Designing a minibinder against a DUF4160 domain-containing protein

The starting design is a 90-residue minibinder that rests two helices against a largely helical patch of a DUF4160 domain-containing protein from Hyphomicrobiales. Every structure and outcome here is a computational prediction, with no assay behind it.

Target sequence: MHYIHHASAGHSRMPRIATLRSGAAIYVYADDHAPPHFHVRGARSNAQIRIEDLQVMRGFVLKADLVEAIEFAVANSDLLDTKWREFNERD

Starting binder: QEEEEEEKRRRALKKFLRKMKIFIELLLAEFDDDDDNDIFLDSLFNLYKLLKNAQEEVKKNYKDDDDIKELLEDILEDFKEAIEKFKKKQ

Predicted complex (target, then binder):
Amino acid sequence: MHYIHHASAGHSRMPRIATLRSGAAIYVYADDHAPPHFHVRGARSNAQIRIEDLQVMRGFVLKADLVEAIEFAVANSDLLDTKWREFNERD
Amino acid sequence: QEEEEEEKRRRALKKFLRKMKIFIELLLAEFDDDDDNDIFLDSLFNLYKLLKNAQEEVKKNYKDDDDIKELLEDILEDFKEAIEKFKKKQ
């Protein structure tokens, strides 16, 4: 049985993890599909990057946004893993 | 215990180094584009500082772990290659 109730369309949970120097931002969404990944969103970038191996899974990302996103992921690997588990792994 | 916490720290360091290796290999593969030199240089500098911190941690706490030392040396060599590549484009 699908749960399809939407009480309000105006407020979605969009946990921004960081804003990059290029202007793009890093997000980890709740209730997202495996494998663990984060999103890079900017004016001309919208991509999903797998946390385990930093490969672009889906979407398009400008090279500058990609380089800064991967720099962030290397410097903050434990944070991204922790946020994924917090938002996506229910016990 | 203390041994379990040491193993957690060791695993975290190896995970960090593996991702550093992925990053630097990506930069070396894509670095031929002149448009991105400033971004490459900034990212290399930022991550080099973290790599130097990791090198000191390995010297202090993991000098007997050959796998960690070998991975770190591979990454340092890749950083040298990337830096030399940028210098040739100047």

The binder's first helix lays Phe16, Met20, Phe23 and Leu27 along the target's Val74, Ile70 and Val67, while Lys15 pairs with target Asp81. From the second helix, Ser43 and Asn46 hydrogen bond to target Glu71. All replacements are in the binder, and each round is compared with the baseline, the best design so far.

Round 1 changes phenylalanine 16 to leucine, lysine 19 to valine and leucine 47 to histidine, and predicted affinity falls sharply. No reliable pose emerges. Phe16 and Leu47 covered target Val74, and Lys19 hydrogen bonded to target Ser77 and the Ile51 backbone. Valine cannot make those bonds, though any of the replacements could be responsible.

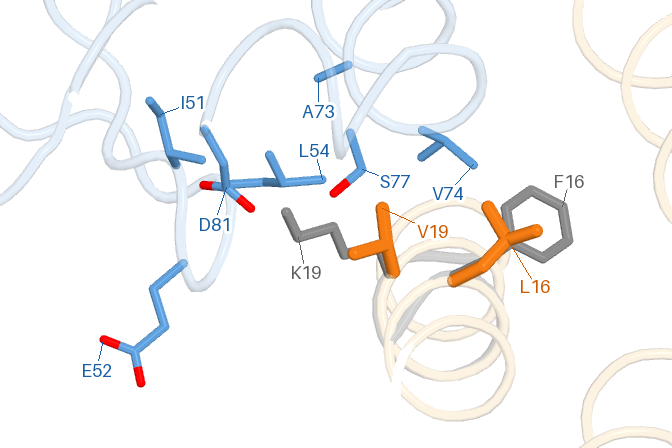
Lysine 19 to valine and phenylalanine 16 to leucine on the earlier pose, near target Ile51, Val74 and Ser77, with old side chains gray, new ones orange and target residues blue. Here and below, any dashes link polar atoms that lie close in one sampled model; only those that persist from model to model count as bonds in the text.

Round 2, aspartate 42 to tyrosine with serine 43 to histidine, is predicted to bind much worse. Asp42 only grazed target Arg21, but Ser43 bonded to target Glu71. The binder docks differently with neither new ring engaged, perhaps because they crowd this edge.

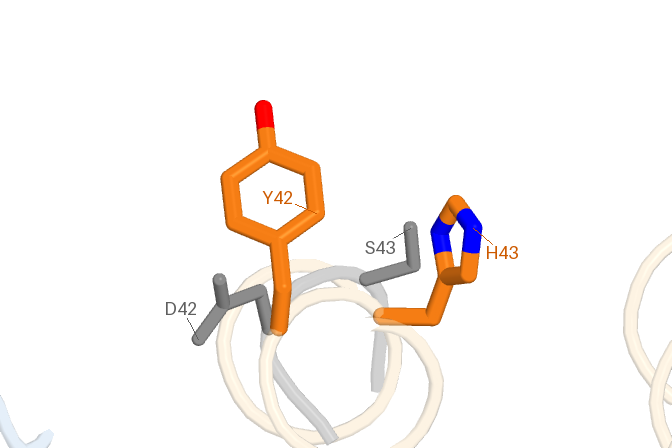
Serine 43 to histidine and aspartate 42 to tyrosine, with no target residue close enough to show.

Round 3 takes isoleucine 39 to arginine and phenylalanine 40 to tyrosine, leaving predicted affinity about level. Arg39 turns a glancing contact into a salt bridge with target Glu68, but approaches the like-charged target Arg21. Tyr40 loses the packing Phe40 had on target Val67. Gains and losses may cancel, and the baseline stays.

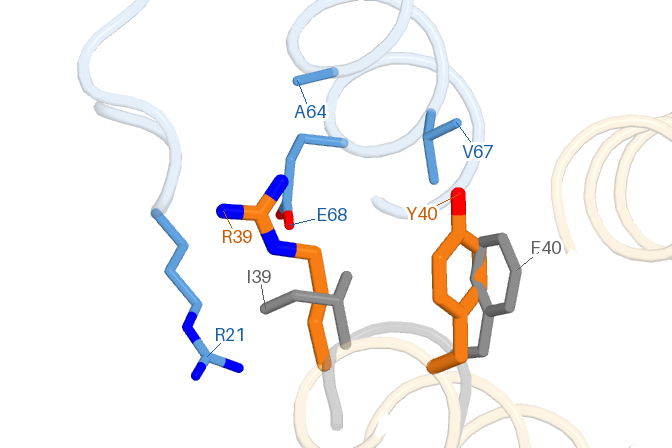
Isoleucine 39 to arginine and phenylalanine 40 to tyrosine, beside target Arg21, Val67 and Glu68.

In round 4, isoleucine 22 to phenylalanine and asparagine 46 to aspartate are predicted to weaken binding greatly. The pose changes, and their former contacts with target Asp53 and Glu71, respectively, disappear. Aspartate puts a negative charge where an amide bonded to a glutamate, so repulsion is plausible.

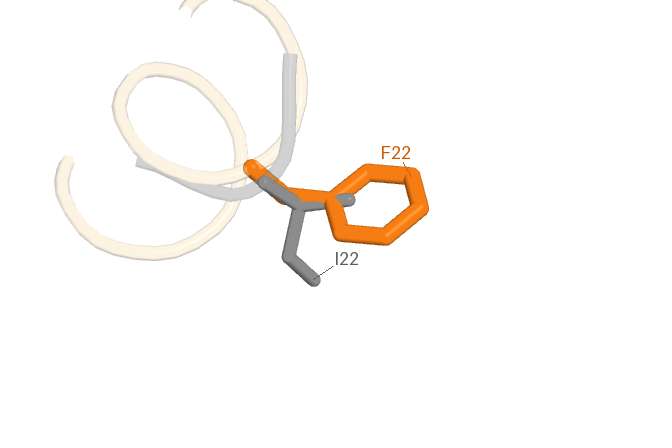
Isoleucine 22 to phenylalanine, with no target residue in range.

With phenylalanine 40 to tryptophan and asparagine 46 to phenylalanine in round 5, the modelled interaction gets far weaker. The binder sits differently, and neither residue holds the target. Phenylalanine cannot replace the hydrogen bond to target Glu71, and tryptophan may be too bulky beside target Val67.

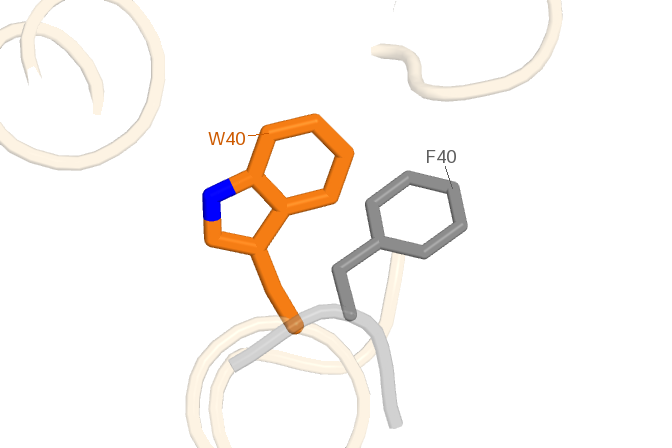
Phenylalanine 40 to tryptophan, with no target residue nearby.

Round 6 combines phenylalanine 16 to tyrosine, isoleucine 22 to glutamine and glutamate 30 to aspartate, and predicted affinity decreases steeply. Packing on target Val74 and Asp53 vanishes in an altered pose, along with the backbone hydrogen bond from position 30 to target Lys63. Making the packing residues more polar may be part of the cost.

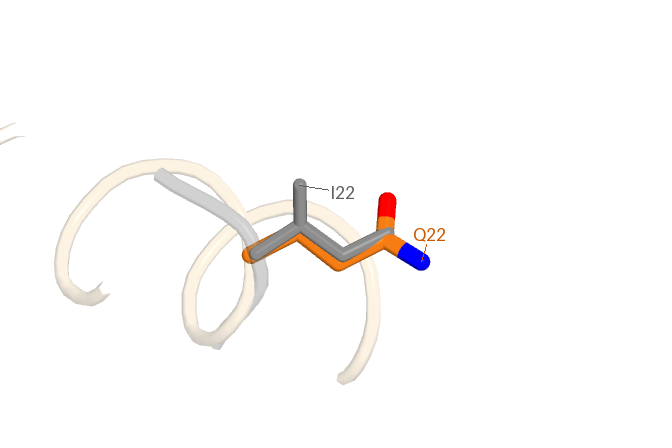
Isoleucine 22 to glutamine, with no target residue near enough to draw.

Round 7 brings glutamate 30 to threonine, aspartate 33 to asparagine and leucine 47 to tyrosine, and is predicted to bind far worse. No dependable pose is found. Asp33, in the loop, had no stable contact to lose, so suspicion falls more on Glu30, beside target Lys63, and Leu47, which lay against target Glu71 and Val74.

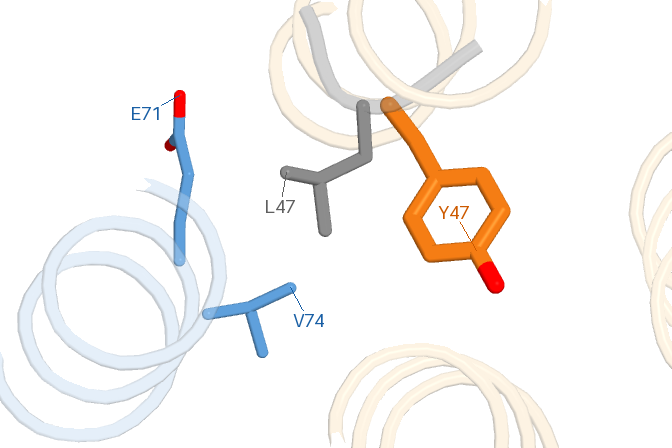
Leucine 47 to tyrosine on the earlier pose, beside target Glu71 and Val74.

For round 8, serine 43 to tryptophan and leucine 47 to histidine, predicted affinity falls heavily. Both original residues touched target Glu71, and the variant's placement is uncertain. Every ring tried at 43 or 47 accompanies a large predicted loss, suggesting limited room, although none is tested alone.

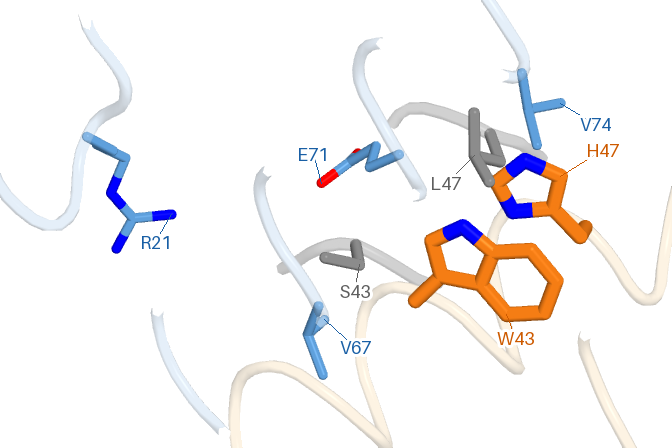
Serine 43 to tryptophan and leucine 47 to histidine, with target Arg21, Val67, Glu71 and Val74.

In round 9, lysine 19 to arginine and asparagine 46 to arginine are predicted to strengthen binding. Arg19 hydrogen bonds to the backbones of target Ile51 and Ser77, packs on target Leu54 and Val74, and adds a salt bridge to target Asp81. Arg46 turns the hydrogen bond with target Glu71 into a salt bridge, despite lying against target Arg21. Arginine's reach and broad charged tip seem to suit these acidic sites. Both replacements enter the baseline.

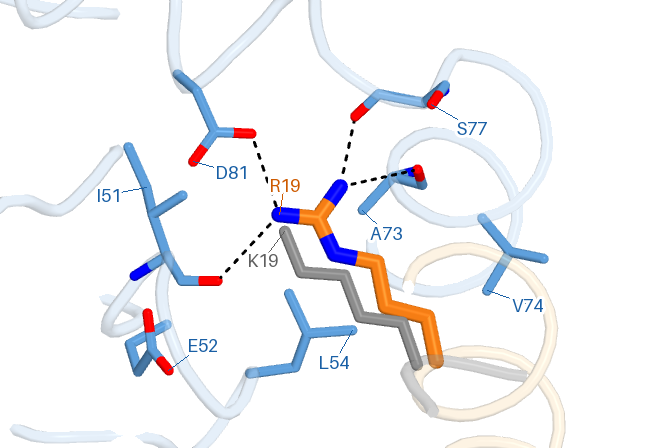
Lysine 19 to arginine among target Ile51, Leu54, Val74, Ser77 and Asp81.

Round 10 changes arginine 19 to tyrosine, phenylalanine 31 to lysine and arginine 46 to asparagine, and the modelled interaction gets much weaker. The binder moves to another pose, without the arginine salt bridges or Phe31's packing on target Lys63 and Val67. Lys31 might also be repelled by that target lysine.

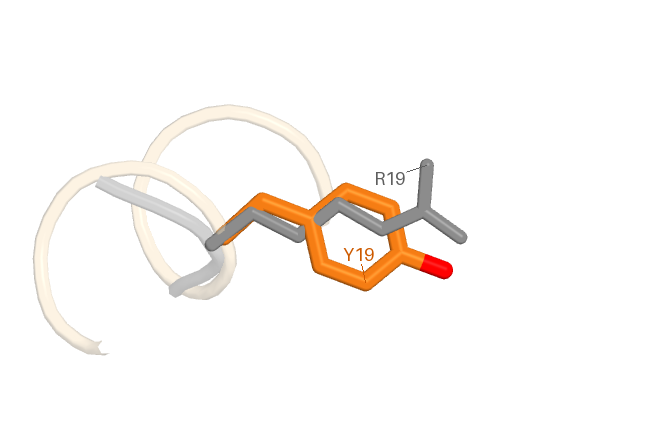
Arginine 19 to tyrosine, with no target residue within reach.

Round 11, leucine 27 to alanine and leucine 50 to arginine, leaves predicted binding essentially unchanged. Leu27 only brushed target Val67 in the baseline, which may explain why shortening it is tolerated. Arg50 keeps the packing on target Ala75 and adds a hydrogen bond to its backbone. Binder Asp36 gains a salt bridge to target Lys63 while Phe31 loses its packing. Neither replacement is kept.

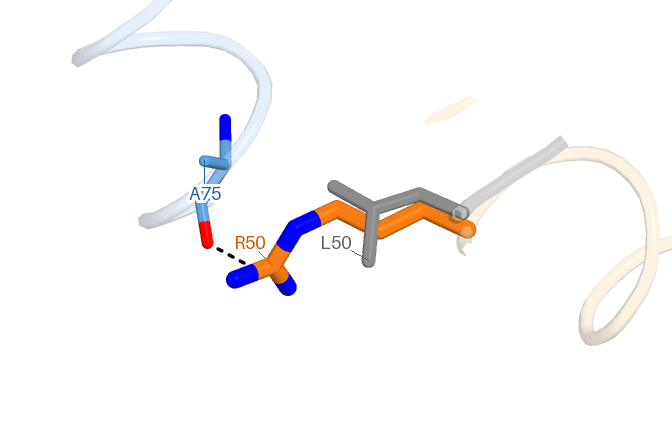
Leucine 50 to arginine beside target Ala75.

With phenylalanine 16 to valine and aspartate 33 to tryptophan in round 12, predicted affinity decreases. Val16 no longer reaches target Val74 and merely skims target Ser77. Trp33 settles on target Lys63 and Val67, but binder Phe31 leaves them, so the added ring seems to swap one contact for another.

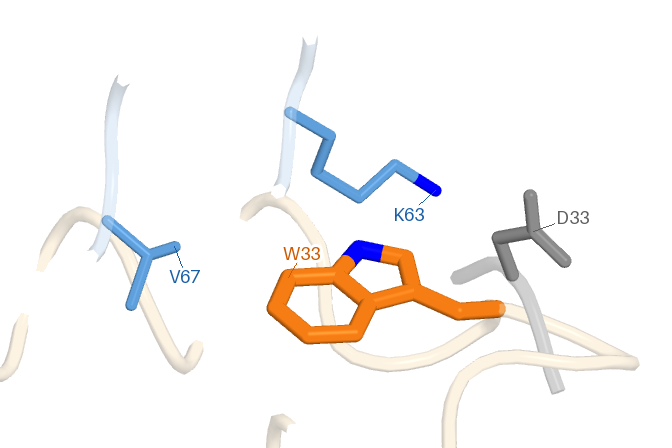
Aspartate 33 to tryptophan next to target Lys63 and Val67.

Round 13 makes lysine 15 to arginine, arginine 19 to lysine and arginine 46 to asparagine, and is predicted to weaken binding substantially. The pose shifts. Position 15 keeps target Asp78 but releases Asp81, Lys19 pairs with Asp81 but misses the target's Ile51 backbone, and Asn46 offers target Glu71 only a hydrogen bond. Undoing round 9 is the likely cost, suggesting that positive charge at 19 is not the whole story.

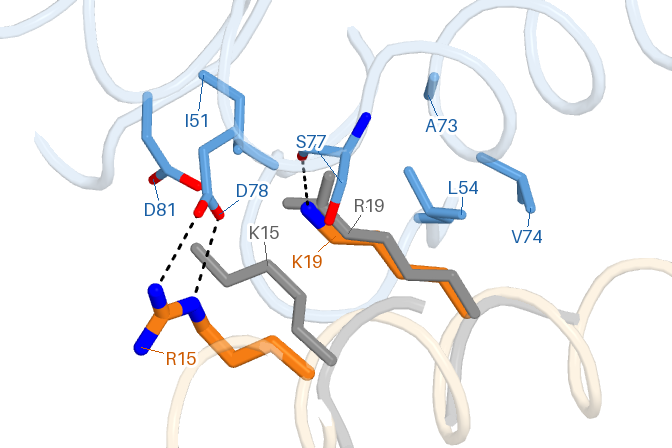
Arginine 19 to lysine and lysine 15 to arginine, near target Ile51, Ser77, Asp78 and Asp81.

In round 14, arginine 19 to aspartate, methionine 20 to leucine and glutamate 30 to alanine make the modelled interaction far weaker. None touches the target steadily in the new pose. Met20 had packed on target Val74 and Glu30 only grazed target Lys63, but the likeliest problem is a negative charge where Arg19 paired with target Asp81.

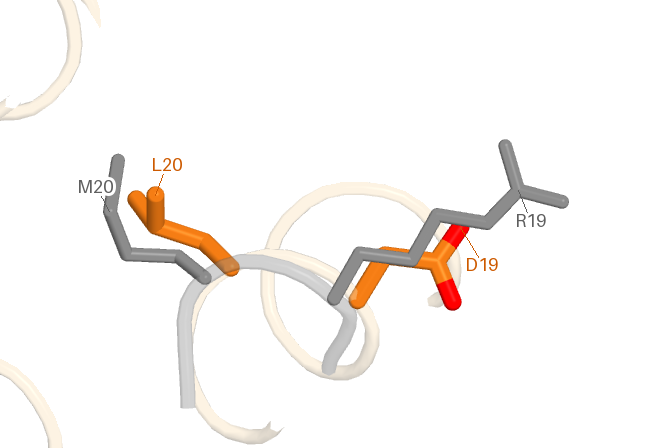
Arginine 19 to aspartate and methionine 20 to leucine, with no target residue close by.

Round 15 tries phenylalanine 16 to leucine, phenylalanine 31 to tyrosine and aspartate 33 to methionine, and predicted affinity drops a long way. Leu16 still covers target Val74 and Met33 leans on target Lys63. However, the pose shifts and target Val67 loses contact with binder positions 23, 31 and 40, which may explain the drop.

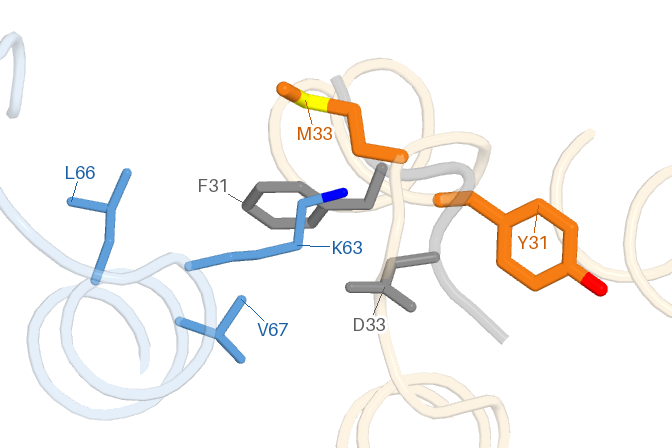
Phenylalanine 31 to tyrosine and aspartate 33 to methionine, by target Lys63, Leu66 and Val67.

Round 16 changes leucine 13 to phenylalanine, lysine 15 to arginine and phenylalanine 40 to leucine, and predicted affinity rises. Position 13 has no stable target contact before or after, Leu40 gives up target Val67, and Arg15 keeps only target Asp78, so their own contacts do not explain the gain. Elsewhere, binder Arg19 trades the target's Ser77 backbone for that of Glu52 and adds a salt bridge to Asp78, while binder Leu26 picks up target Val67. The three are kept together.

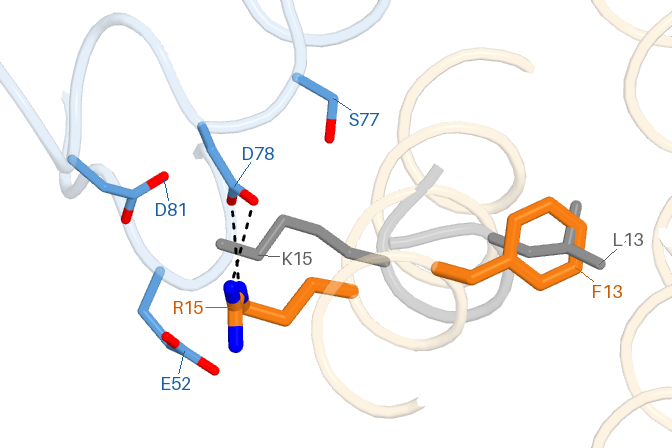
Lysine 15 to arginine and leucine 13 to phenylalanine, with target Glu52, Ser77, Asp78 and Asp81.

That variant is the best overall, carrying Phe13, Arg15, Arg19, Leu40 and Arg46. It is predicted to bind far better than the start, with a confidently modelled interface.

Final binder: QEEEEEEKRRRAFKRFLRRMKIFIELLLAEFDDDDDNDILLDSLFRLYKLLKNAQEEVKKNYKDDDDIKELLEDILEDFKEAIEKFKKKQ

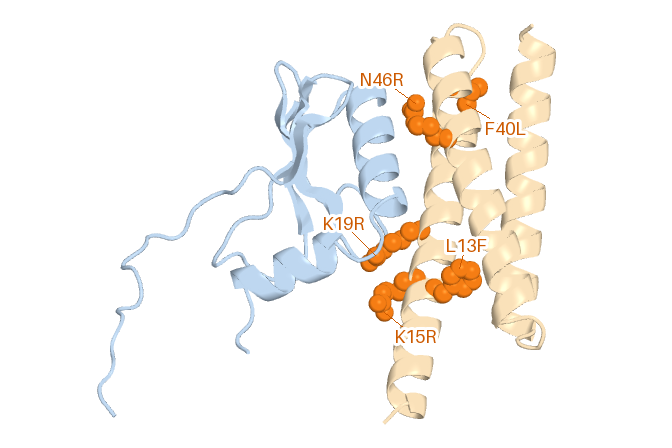
The final complex, with the target pale blue, the binder pale orange and side chains that differ from the start as orange spheres.

The predictions favor a hydrophobic core flanked by complementary charges. Binder Phe16 covers target Val74, while Phe23 and Leu26 cover target Val67 and Ile70. Arginine at 19 reaches the target's Asp78, Asp81 and Ile51 and Glu52 backbones, with a positive residue at 15 also meeting Asp78. Arginine at 46 engages target Glu68 and Glu71, and the binder's Glu30 and Asp35 meet target Lys63.

Because replacements came in groups, the cautions are inferences. The predictions argue against acidic or aromatic residues at 19 and 46, rings at 43 and 47, replacing Phe16, and shifts that strip packing from target Val67. Positions 27, 39 and 50 look more forgiving.